Antibody Fv variants against the bacterial UPF0237 protein ASJ35_04115

Target sequence: MEAVITVVGNDKVGILAQVCTACAEANVNVEEVTQRILRGTFAMIMLVDVSSCSMDFTAFAEKMKQKGDELGVDVRCTRQEIYDAMHRI

Starting Fv, numbered sequentially along each chain: VH: EVQLVESGGGLVQPGGSLRLSCAASGFTFHVAEMHWVRQAPGKGLEWVASILILFGLTSYADSVKGRFTISADTSKNTAYLQMNSLRAEDTAVYYCARMKQVIIGGLPNNHFDYWGQGTLVTVSS VL: DIQMTQSPSSLSASVGDRVTITCRASQSIGNNLAWYQQKPGSAPSLLIYSATTRASGVPSRFSGSRSGTDFTLTISSLQPEDFATYYCQQTDDSMRTTFGQGTKVEIK

Modelled complex:
Amino acid sequence: MEAVITVVGNDKVGILAQVCTACAEANVNVEEVTQRILRGTFAMIMLVDVSSCSMDFTAFAEKMKQKGDELGVDVRCTRQEIYDAMHRI
Amino acid sequence: EVQLVESGGGLVQPGGSLRLSCAASGFTFHVAEMHWVRQAPGKGLEWVASILILFGLTSYADSVKGRFTISADTSKNTAYLQMNSLRAEDTAVYYCARMKQVIIGGLPNNHFDYWGQGTLVTVSS
Amino acid sequence: DIQMTQSPSSLSASVGDRVTITCRASQSIGNNLAWYQQKPGSAPSLLIYSATTRASGVPSRFSGSRSGTDFTLTISSLQPEDFATYYCQQTDDSMRTTFGQGTKVEIK
């Protein structure tokens, strides 16, 4: 079960480390990280495995949004939607 | 197994239009960075356009800006190149490619790890 | 845009020769340089990324190096299957990547 975490905002020291720590605390495994500086804006895309997450996904997403608020960046979590792939089978 | 399959090439008159497709499979498409690269007959590789799909961010080579549009449809796992106002100098094999980022020594590094087979576009009277 | 100047445009060499191809970036790109091989009728394939790292399955006779903004692809002992065209690419600005002009390597 995979989800995508996006982080967008002003580039700040320690953003990756703090977001990854929050994932680890929720037993969410970080599989891939891609980061860019896009016209002065820090952007990060994380592919994560939430299959062993210690809380409901909605609660996890809210925790990550709150972590983003503490860091001054926009953190969003979205489940990888598989409905389109399932409907094609 | 990552696959990229281009289609939609063909013969078109100057001033005409074509839409190329790049059907993708074997990876998480909506978080990918996809590119079009072309190669005129007997010539080198020329980057054309890119899209970072999740954010809808696009870039274009100066030679095609205003005439070509890159897009993606995540429900079909397909990237597109809409080519308008075609010119003879647009004649080329068009490849789609995936830009991959890896972290080496703590630093990001990007490269094309997969290419499609290419589709030929010929612009001729 | 970052310009990549590749040389030579072509070369001829015998099997077993050491071959060197160079690329210069118009500005600092760190190690954000890749090398590709393209055989006639085929799409390019990755040889080297991050200036010096061989892609999976690439023979050890291929190596890359960097000195400042100068990058080198070396084939230590040219084989018949190495007849191809080689391209360098900067990916420091990944969404506006650029290629060198290419080097055609002819055996003999």
């Amino acid at each position: 079960m995979e989800a995508v975490i996006t982080v967008v905002g002003n580039d700040k020291v320690g953003i990756l480390a703090q977001v990854c720590t929050a994932c680890a605390e929720a037993n969410v495994n970080v599989e891939e990280v891609t980061q860019r500086i896009l016209r002065g804006t820090f952007a990060m895309i994380m592919l994560v495995d939430v299959s062993s997450c210690s809380m409901d996904f909605t609660a996890f997403a809210e925790k990550m949004k709150q972590k983003g608020d503490e860091l001054g960046v926009d953190v969003r979590c979205t489940r990888q939607e598989i409905y389109d792939a399932m409907h094609r089978i | 197994e990552v696959q990229l399959v281009e289609s939609g090439g063909g013969l078109v008159q100057p001033g005409g239009s074509l839409r190329l497709s790049c059907a993708a499979s074997g990876f998480t498409f909506h978080v990918a960075e996809m590119h079009w690269v072309r190669q005129a007959p007997g010539k080198g590789l020329e980057w054309v356009a890119s899209i970072l799909i999740l954010f809808g961010l696009t870039s274009y080579a100066d030679s095609v800006k205003g005439r070509f549009t890159i897009s993606a449809d995540t429900s079909k796992n397909t990237a597109y190149l809409q080519m308008n106002s075609l010119r003879a100098e647009d004649t080329a094999v068009y490849y789609c490619a995936r830009m991959k980022q890896v972290i080496i020594g703590g630093l990001p590094n990007n490269h094309f790890d997969y290419w499609g087979q290419g589709t030929l576009v010929t612009v001729s009277s | 845009d970052i310009q990549m100047t590749q040389s030579p445009s072509s070369l001829s060499a015998s099997v077993g020769d050491r071959v060197t191809i160079t690329c210069r970036a118009s500005q600092s790109i760190g190690n954000n340089l890749a090398w590709y091989q393209q055989k006639p009728g085929s799409a390019p394939s990755l040889l080297i990324y991050s200036a010096t790292t061989r892609a999976s399955g690439v023979p050890s006779r291929f190596s890359g190096s960097r000195s400042g903004t100068d990058f080198t692809l070396t084939i230590s002992s040219l084989q018949p299957e190495d007849f191809a065209t080689y391209y360098c690419q900067q990916t420091d600005d990944s969404m506006r990547t650029t290629f060198g002009q290419g080097t055609k390597v002819e055996i003999k």

Every structure and binding outcome here was predicted by computation, and none was measured.

1. The first candidate made the replacement heavy V31L in CDR-H1, where valine rested against target strand residues V4 and I45. Predicted recognition of the target was poorer than for the starting design, which remained the incumbent. The variant could not be placed reliably on the target. Leucine reaches farther than valine and may have crowded a closely fitted spot.

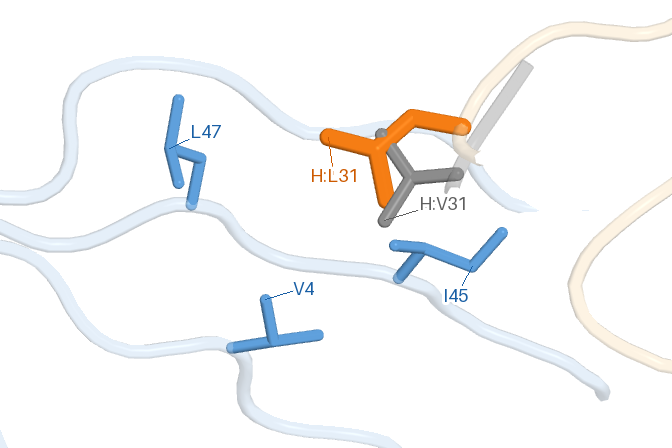
Heavy V31L beside target V4, I45 and L47, with the old side chain gray, the new one orange and target residues blue. The close-ups each come from a single predicted structure, whose polar contacts are dashed; a bond that most other predictions lack is treated as absent in the text.

2. Heavy T28L and E33K were combined in CDR-H1. T28 had lain against target L47, and E33 had formed a salt bridge with target R36. The computed verdict was that the pair destabilized binding, and it was dropped. No dependable binding geometry emerged. Lysine facing arginine suggested charge repulsion, although this candidate could not separate the two effects.

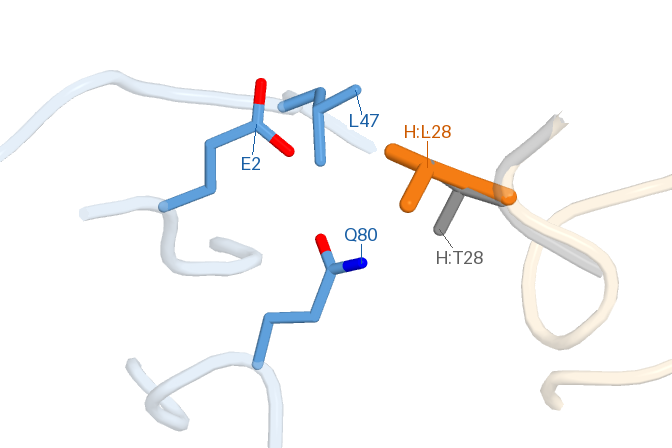
Heavy T28L, laid onto the earlier design's pose, near target E2, L47 and Q80.

3. Heavy F55L in CDR-H2 came with heavy L107R in CDR-H3. F55 had covered target V8, L38, A43 and I45, while L107 had no persistent contact. Bearing both replacements, the binder was predicted to bind less strongly, and the incumbent stayed. Its position on the target was uncertain. Leucine may have covered the nonpolar patch less fully than a flat ring, but the added arginine could also have contributed.

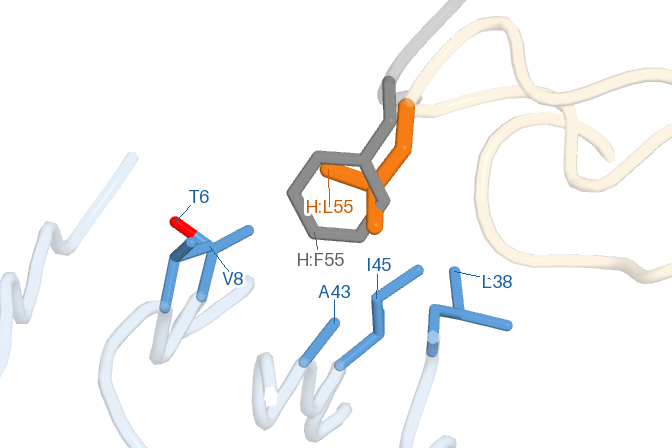
Heavy F55L with target T6, V8, L38, A43 and I45.

4. Heavy F55Y added a hydroxyl to the ring on that same patch. Built from the incumbent, this candidate was modelled as the weaker binder and was set aside. It yielded no trustworthy pose. Aromatic character alone was evidently insufficient: the hydroxyl may have lacked room, or been buried without a hydrogen-bond partner.

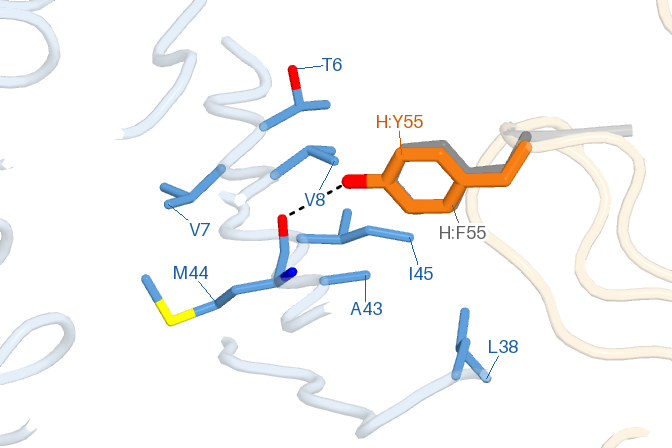
Heavy F55Y among target V8, L38, A43, I45 and their neighbors.

5. Heavy T28I altered the threonine beside target L47, and heavy K100M altered a CDR-H3 lysine salt-bridged to target E32. Compared with the incumbent, the pair was predicted to reduce affinity, and neither was kept. The complex was left ill defined. Both replacements exchanged a polar group for a nonpolar one, and either loss might have been responsible.

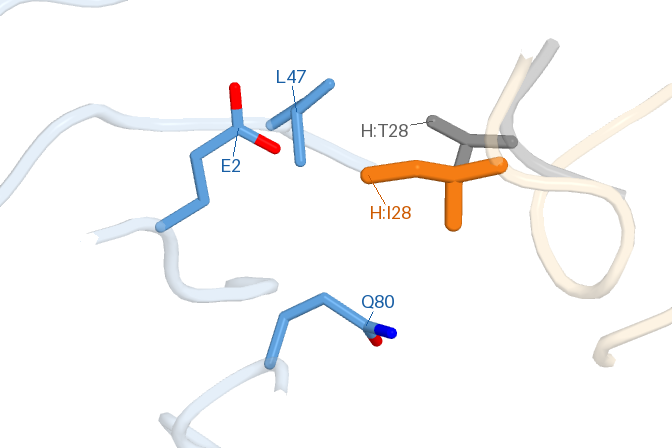
Heavy T28I near target E2, L47 and Q80.

6. Heavy Q101S shortened a CDR-H3 glutamine that lay against target T34 and hydrogen-bonded to the backbone of target Q35. In this variant, computed recognition was poorer, so glutamine stayed. No pose was convincing. Serine can form hydrogen bonds, but was probably too short to reach the strand backbone while also covering T34.

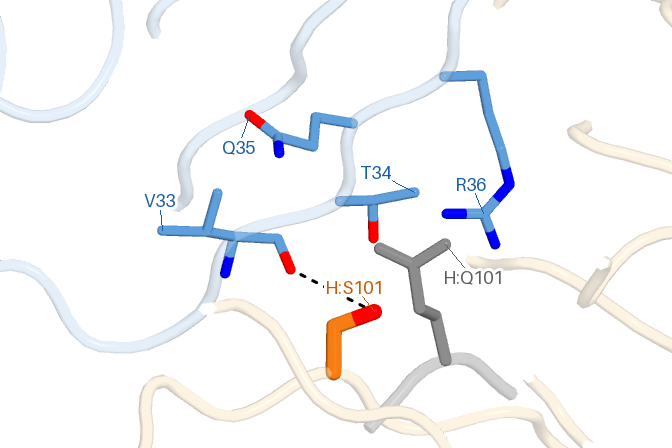
Heavy Q101S beside target V33, T34, Q35 and R36.

7. Heavy F55M and Q101F changed both the ring on the target's V8, L38, A43 and I45 patch and the glutamine at target T34 and Q35. The combination was predicted to be destabilizing for binding and was discarded. Its docking remained unresolved. Methionine lacks a rigid, flat face, and phenylalanine has no amide to offer a backbone; either shortcoming could have mattered.

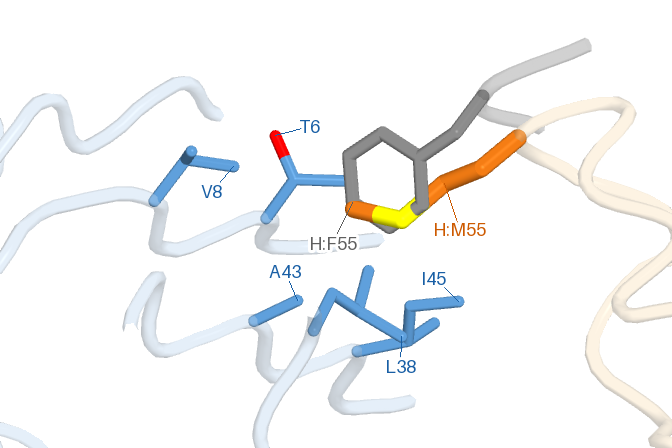
Heavy F55M with target T6, V8, L38, A43 and I45.

8. Heavy V31M put a long, flexible side chain where valine met target V4 and I45. With this replacement the binder was expected to hold the target less strongly, and valine was retained. The model offered no reliable arrangement of the partners. Together with the leucine result, this suggested that the site suited a compact, beta-branched residue better than a longer hydrophobic one.

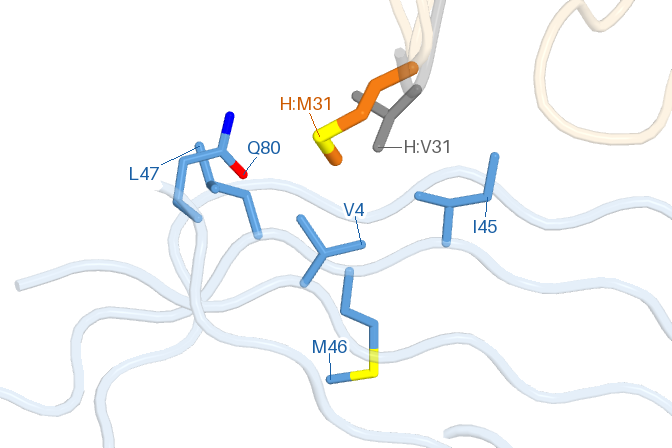
Heavy V31M near target V4, I45, L47 and Q80.

9. Heavy E33K, this time alone, reversed the charge of the residue paired with target R36. The candidate was the weaker binder in prediction, and the starting design remained the incumbent. It could not be positioned with confidence. Charge reversal was thus harmful by itself, presumably because an attraction to R36 became a repulsion.

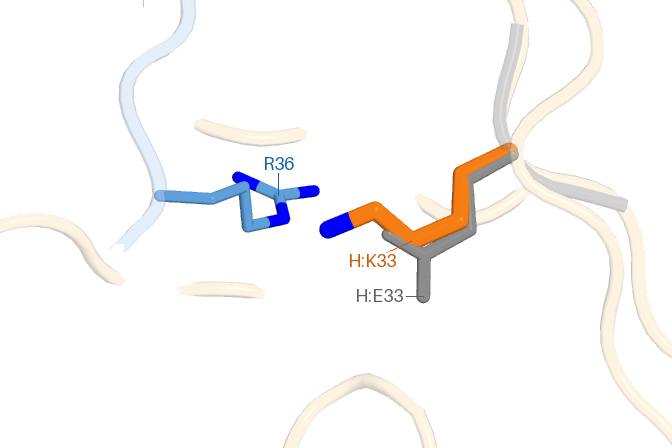
Heavy E33K, laid onto the earlier design's pose, with target R36.

10. Heavy H30N replaced a CDR-H1 histidine that only grazed target V4 and Q80. The replacement was predicted to enhance affinity, and the candidate became the incumbent. N30 hydrogen-bonded to Q80 on a target helix, and heavy L54 gained contact with target Y83. The smaller amide probably met the glutamine at a better angle than the ring had, letting the neighboring loop settle against the helix.

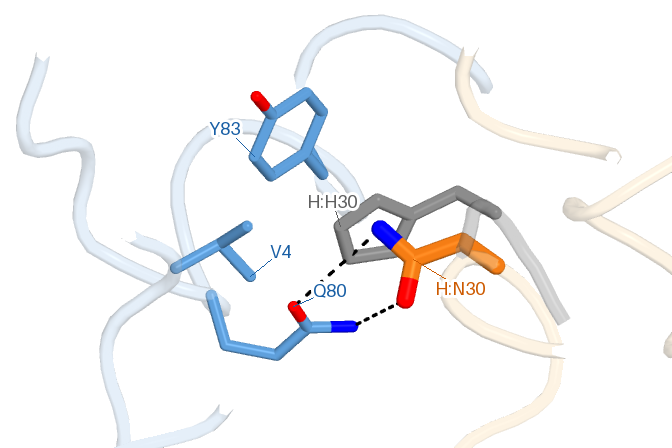
Heavy H30N with target V4, Q80 and Y83.

11. Heavy F55H changed the ring that, in the new incumbent, sat on target V8, A43 and I45. Predicted recognition was far poorer, and phenylalanine stayed. No credible pose was found. Histidine is smaller and more polar, and probably made a poor cover for this surface. All the variants at this position were consistent with a need for a broad, wholly nonpolar ring.

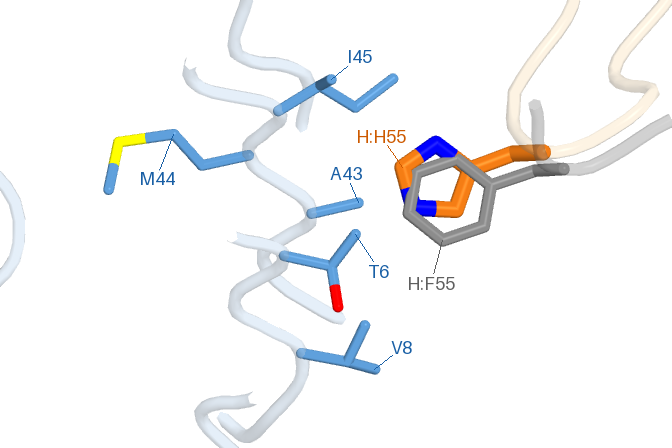
Heavy F55H with target T6, V8, A43, M44 and I45.

12. Heavy L52F enlarged a CDR-H2 leucine in contact with target I45. The change was computed to be strongly destabilizing for binding and was not adopted. The binder's placement became uncertain. Since heavy V31, L54 and F55 also gathered around I45, there was probably no room for another ring.

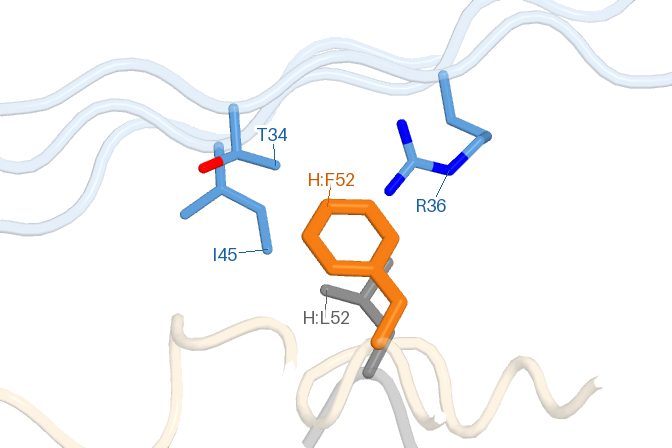
Heavy L52F near target T34, R36 and I45.

13. Heavy L57D introduced an acid into CDR-H2, where leucine had leaned on target L38. Bearing this replacement, the binder was predicted to bind more strongly, and it took over as incumbent. D57 kept the L38 contact and formed a salt bridge with R39 in a target loop, while heavy I103 gained contact with target L16. At the rim of the nonpolar patch, aspartate apparently added a charge pair without giving up packing.

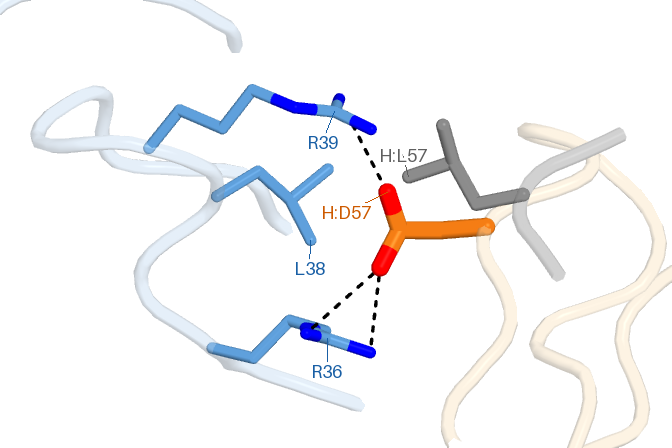
Heavy L57D with target R36, L38 and R39.

14. Light S94T added a methyl group in CDR-L3. The serine had hydrogen-bonded to target R36 in the starting design, but had no lasting contact in the incumbent. The candidate was modelled as the stronger binder and was carried forward. T94 only brushed R36, too little to explain the gain. Its branched side chain may have steadied the loop.

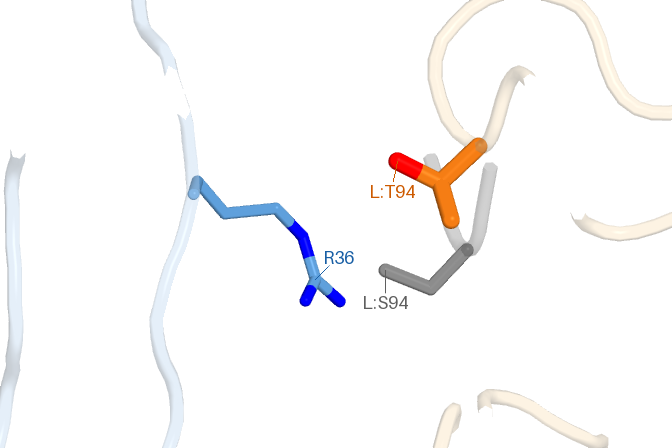
Light S94T beside target R36.

15. Heavy I103V trimmed the CDR-H3 isoleucine that touched L16 on a target helix. The replacement was predicted to leave affinity about the same, and the incumbent was retained. V103 made no consistent contact with the target, which suggested that the L16 contact contributed little in this design.

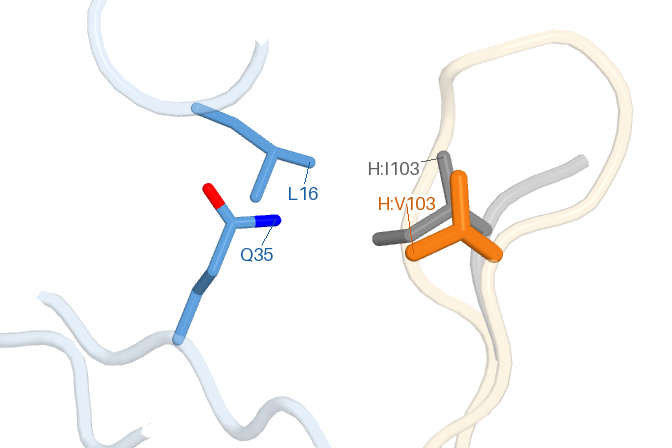
Heavy I103V near target L16 and Q35.

16. Heavy L107S in CDR-H3 was paired with light T91D in CDR-L3; neither original residue touched the target steadily. Predicted recognition was far better, and both replacements entered the incumbent. Light D91 formed a salt bridge with target R36, the backbone of light D92 hydrogen-bonded to the same arginine, and heavy I103 gained contacts with target V33 and Q35. Heavy S107 still had no regular contact. Fuller pairing of R36 was a plausible cause, but the smaller serine might also have let CDR-H3 settle, and neither replacement was tried alone.

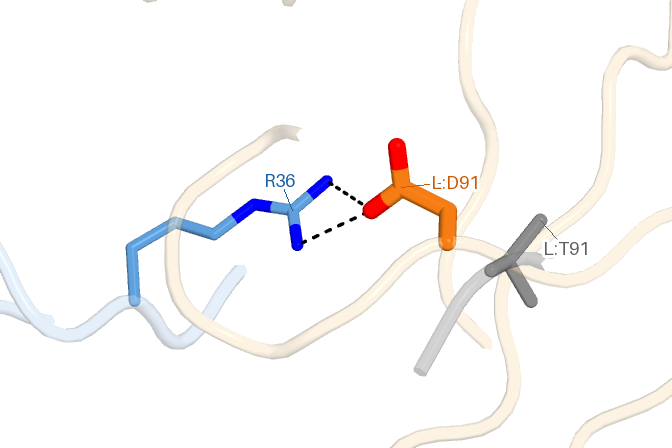
Light T91D with target R36.

17. Heavy Q101V replaced the glutamine that now lay along target T34 and Q35 and hydrogen-bonded to the Q35 backbone. The computed effect on binding was destabilizing, so the incumbent stood. V101 still touched T34, but both interactions with Q35 disappeared. Alongside the serine and phenylalanine variants, this suggested that the position needed length and a polar tip together.

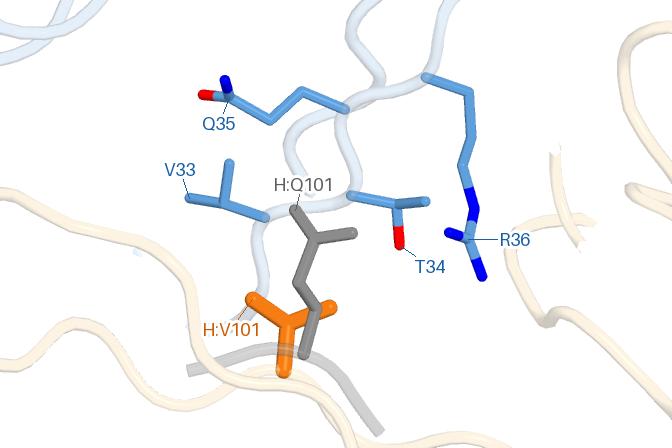
Heavy Q101V beside target V33, T34, Q35 and R36.

18. Heavy L54F enlarged the CDR-H2 leucine that contacted target I45 and Y83. The binder was predicted to bind with roughly unchanged strength, and leucine was kept. F54 retained I45 and reached target V4 and T6, but lost Y83, while heavy framework residue S75 lost contact with target H87. Gains on the strands seemed to be offset by losses on the helix.

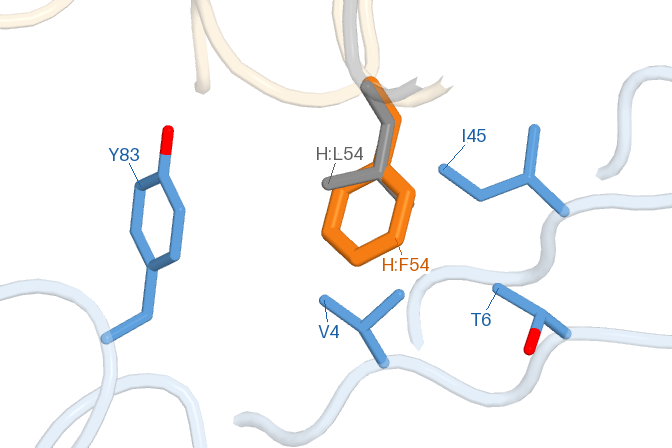
Heavy L54F with target V4, T6, I45 and Y83.

The best design overall was candidate 16, carrying heavy H30N, L57D and L107S with light T91D and S94T. It was predicted to bind far better than the starting design, and its interface was modelled with confidence.

Final sequence: VH: EVQLVESGGGLVQPGGSLRLSCAASGFTFNVAEMHWVRQAPGKGLEWVASILILFGDTSYADSVKGRFTISADTSKNTAYLQMNSLRAEDTAVYYCARMKQVIIGGSPNNHFDYWGQGTLVTVSS VL: DIQMTQSPSSLSASVGDRVTITCRASQSIGNNLAWYQQKPGSAPSLLIYSATTRASGVPSRFSGSRSGTDFTLTISSLQPEDFATYYCQQDDDTMRTTFGQGTKVEIK

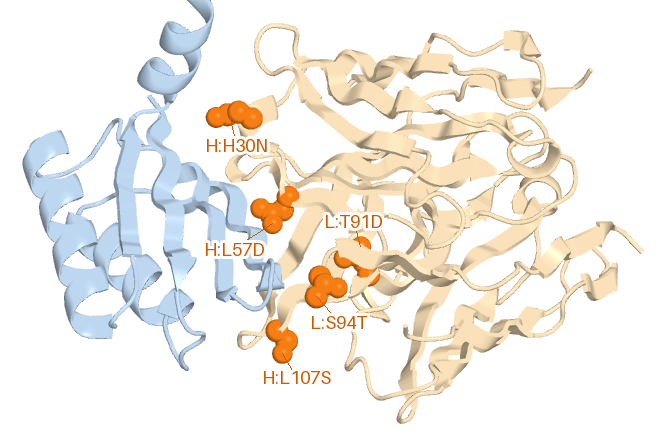
The whole final complex, with the target pale blue, the binder pale orange and side chains that differ from the start as orange spheres.

Against this target, the predictions favored a closely fitted nonpolar center on the strands. Phenylalanine at heavy 55 covered target T6, V8, L38, A43 and I45, compact valine at heavy 31 met target V4, I45 and L47, and leucine at heavy 52 completed the packing around I45. Heavy 54 accepted either leucine or phenylalanine, and heavy 103 either isoleucine or valine when tested.

Around that center, the predictions favored acids facing the target's arginines: heavy E33 and light D91 at R36, and heavy D57 at R39. They also favored amides of suitable length, with heavy N30 at target Q80 and heavy Q101 at the backbone of target Q35. In the final model, heavy T28 hydrogen-bonded to target E2, light D93 and M95 lay along target R36 to L38, and heavy T74 and S75 reached target H87, although none of these was tested alone. The changes to avoid, by prediction, were longer side chains at heavy 31, a ring at heavy 52, polar rings at heavy 55, loss of the glutamine at heavy 101, and a positive charge facing target R36.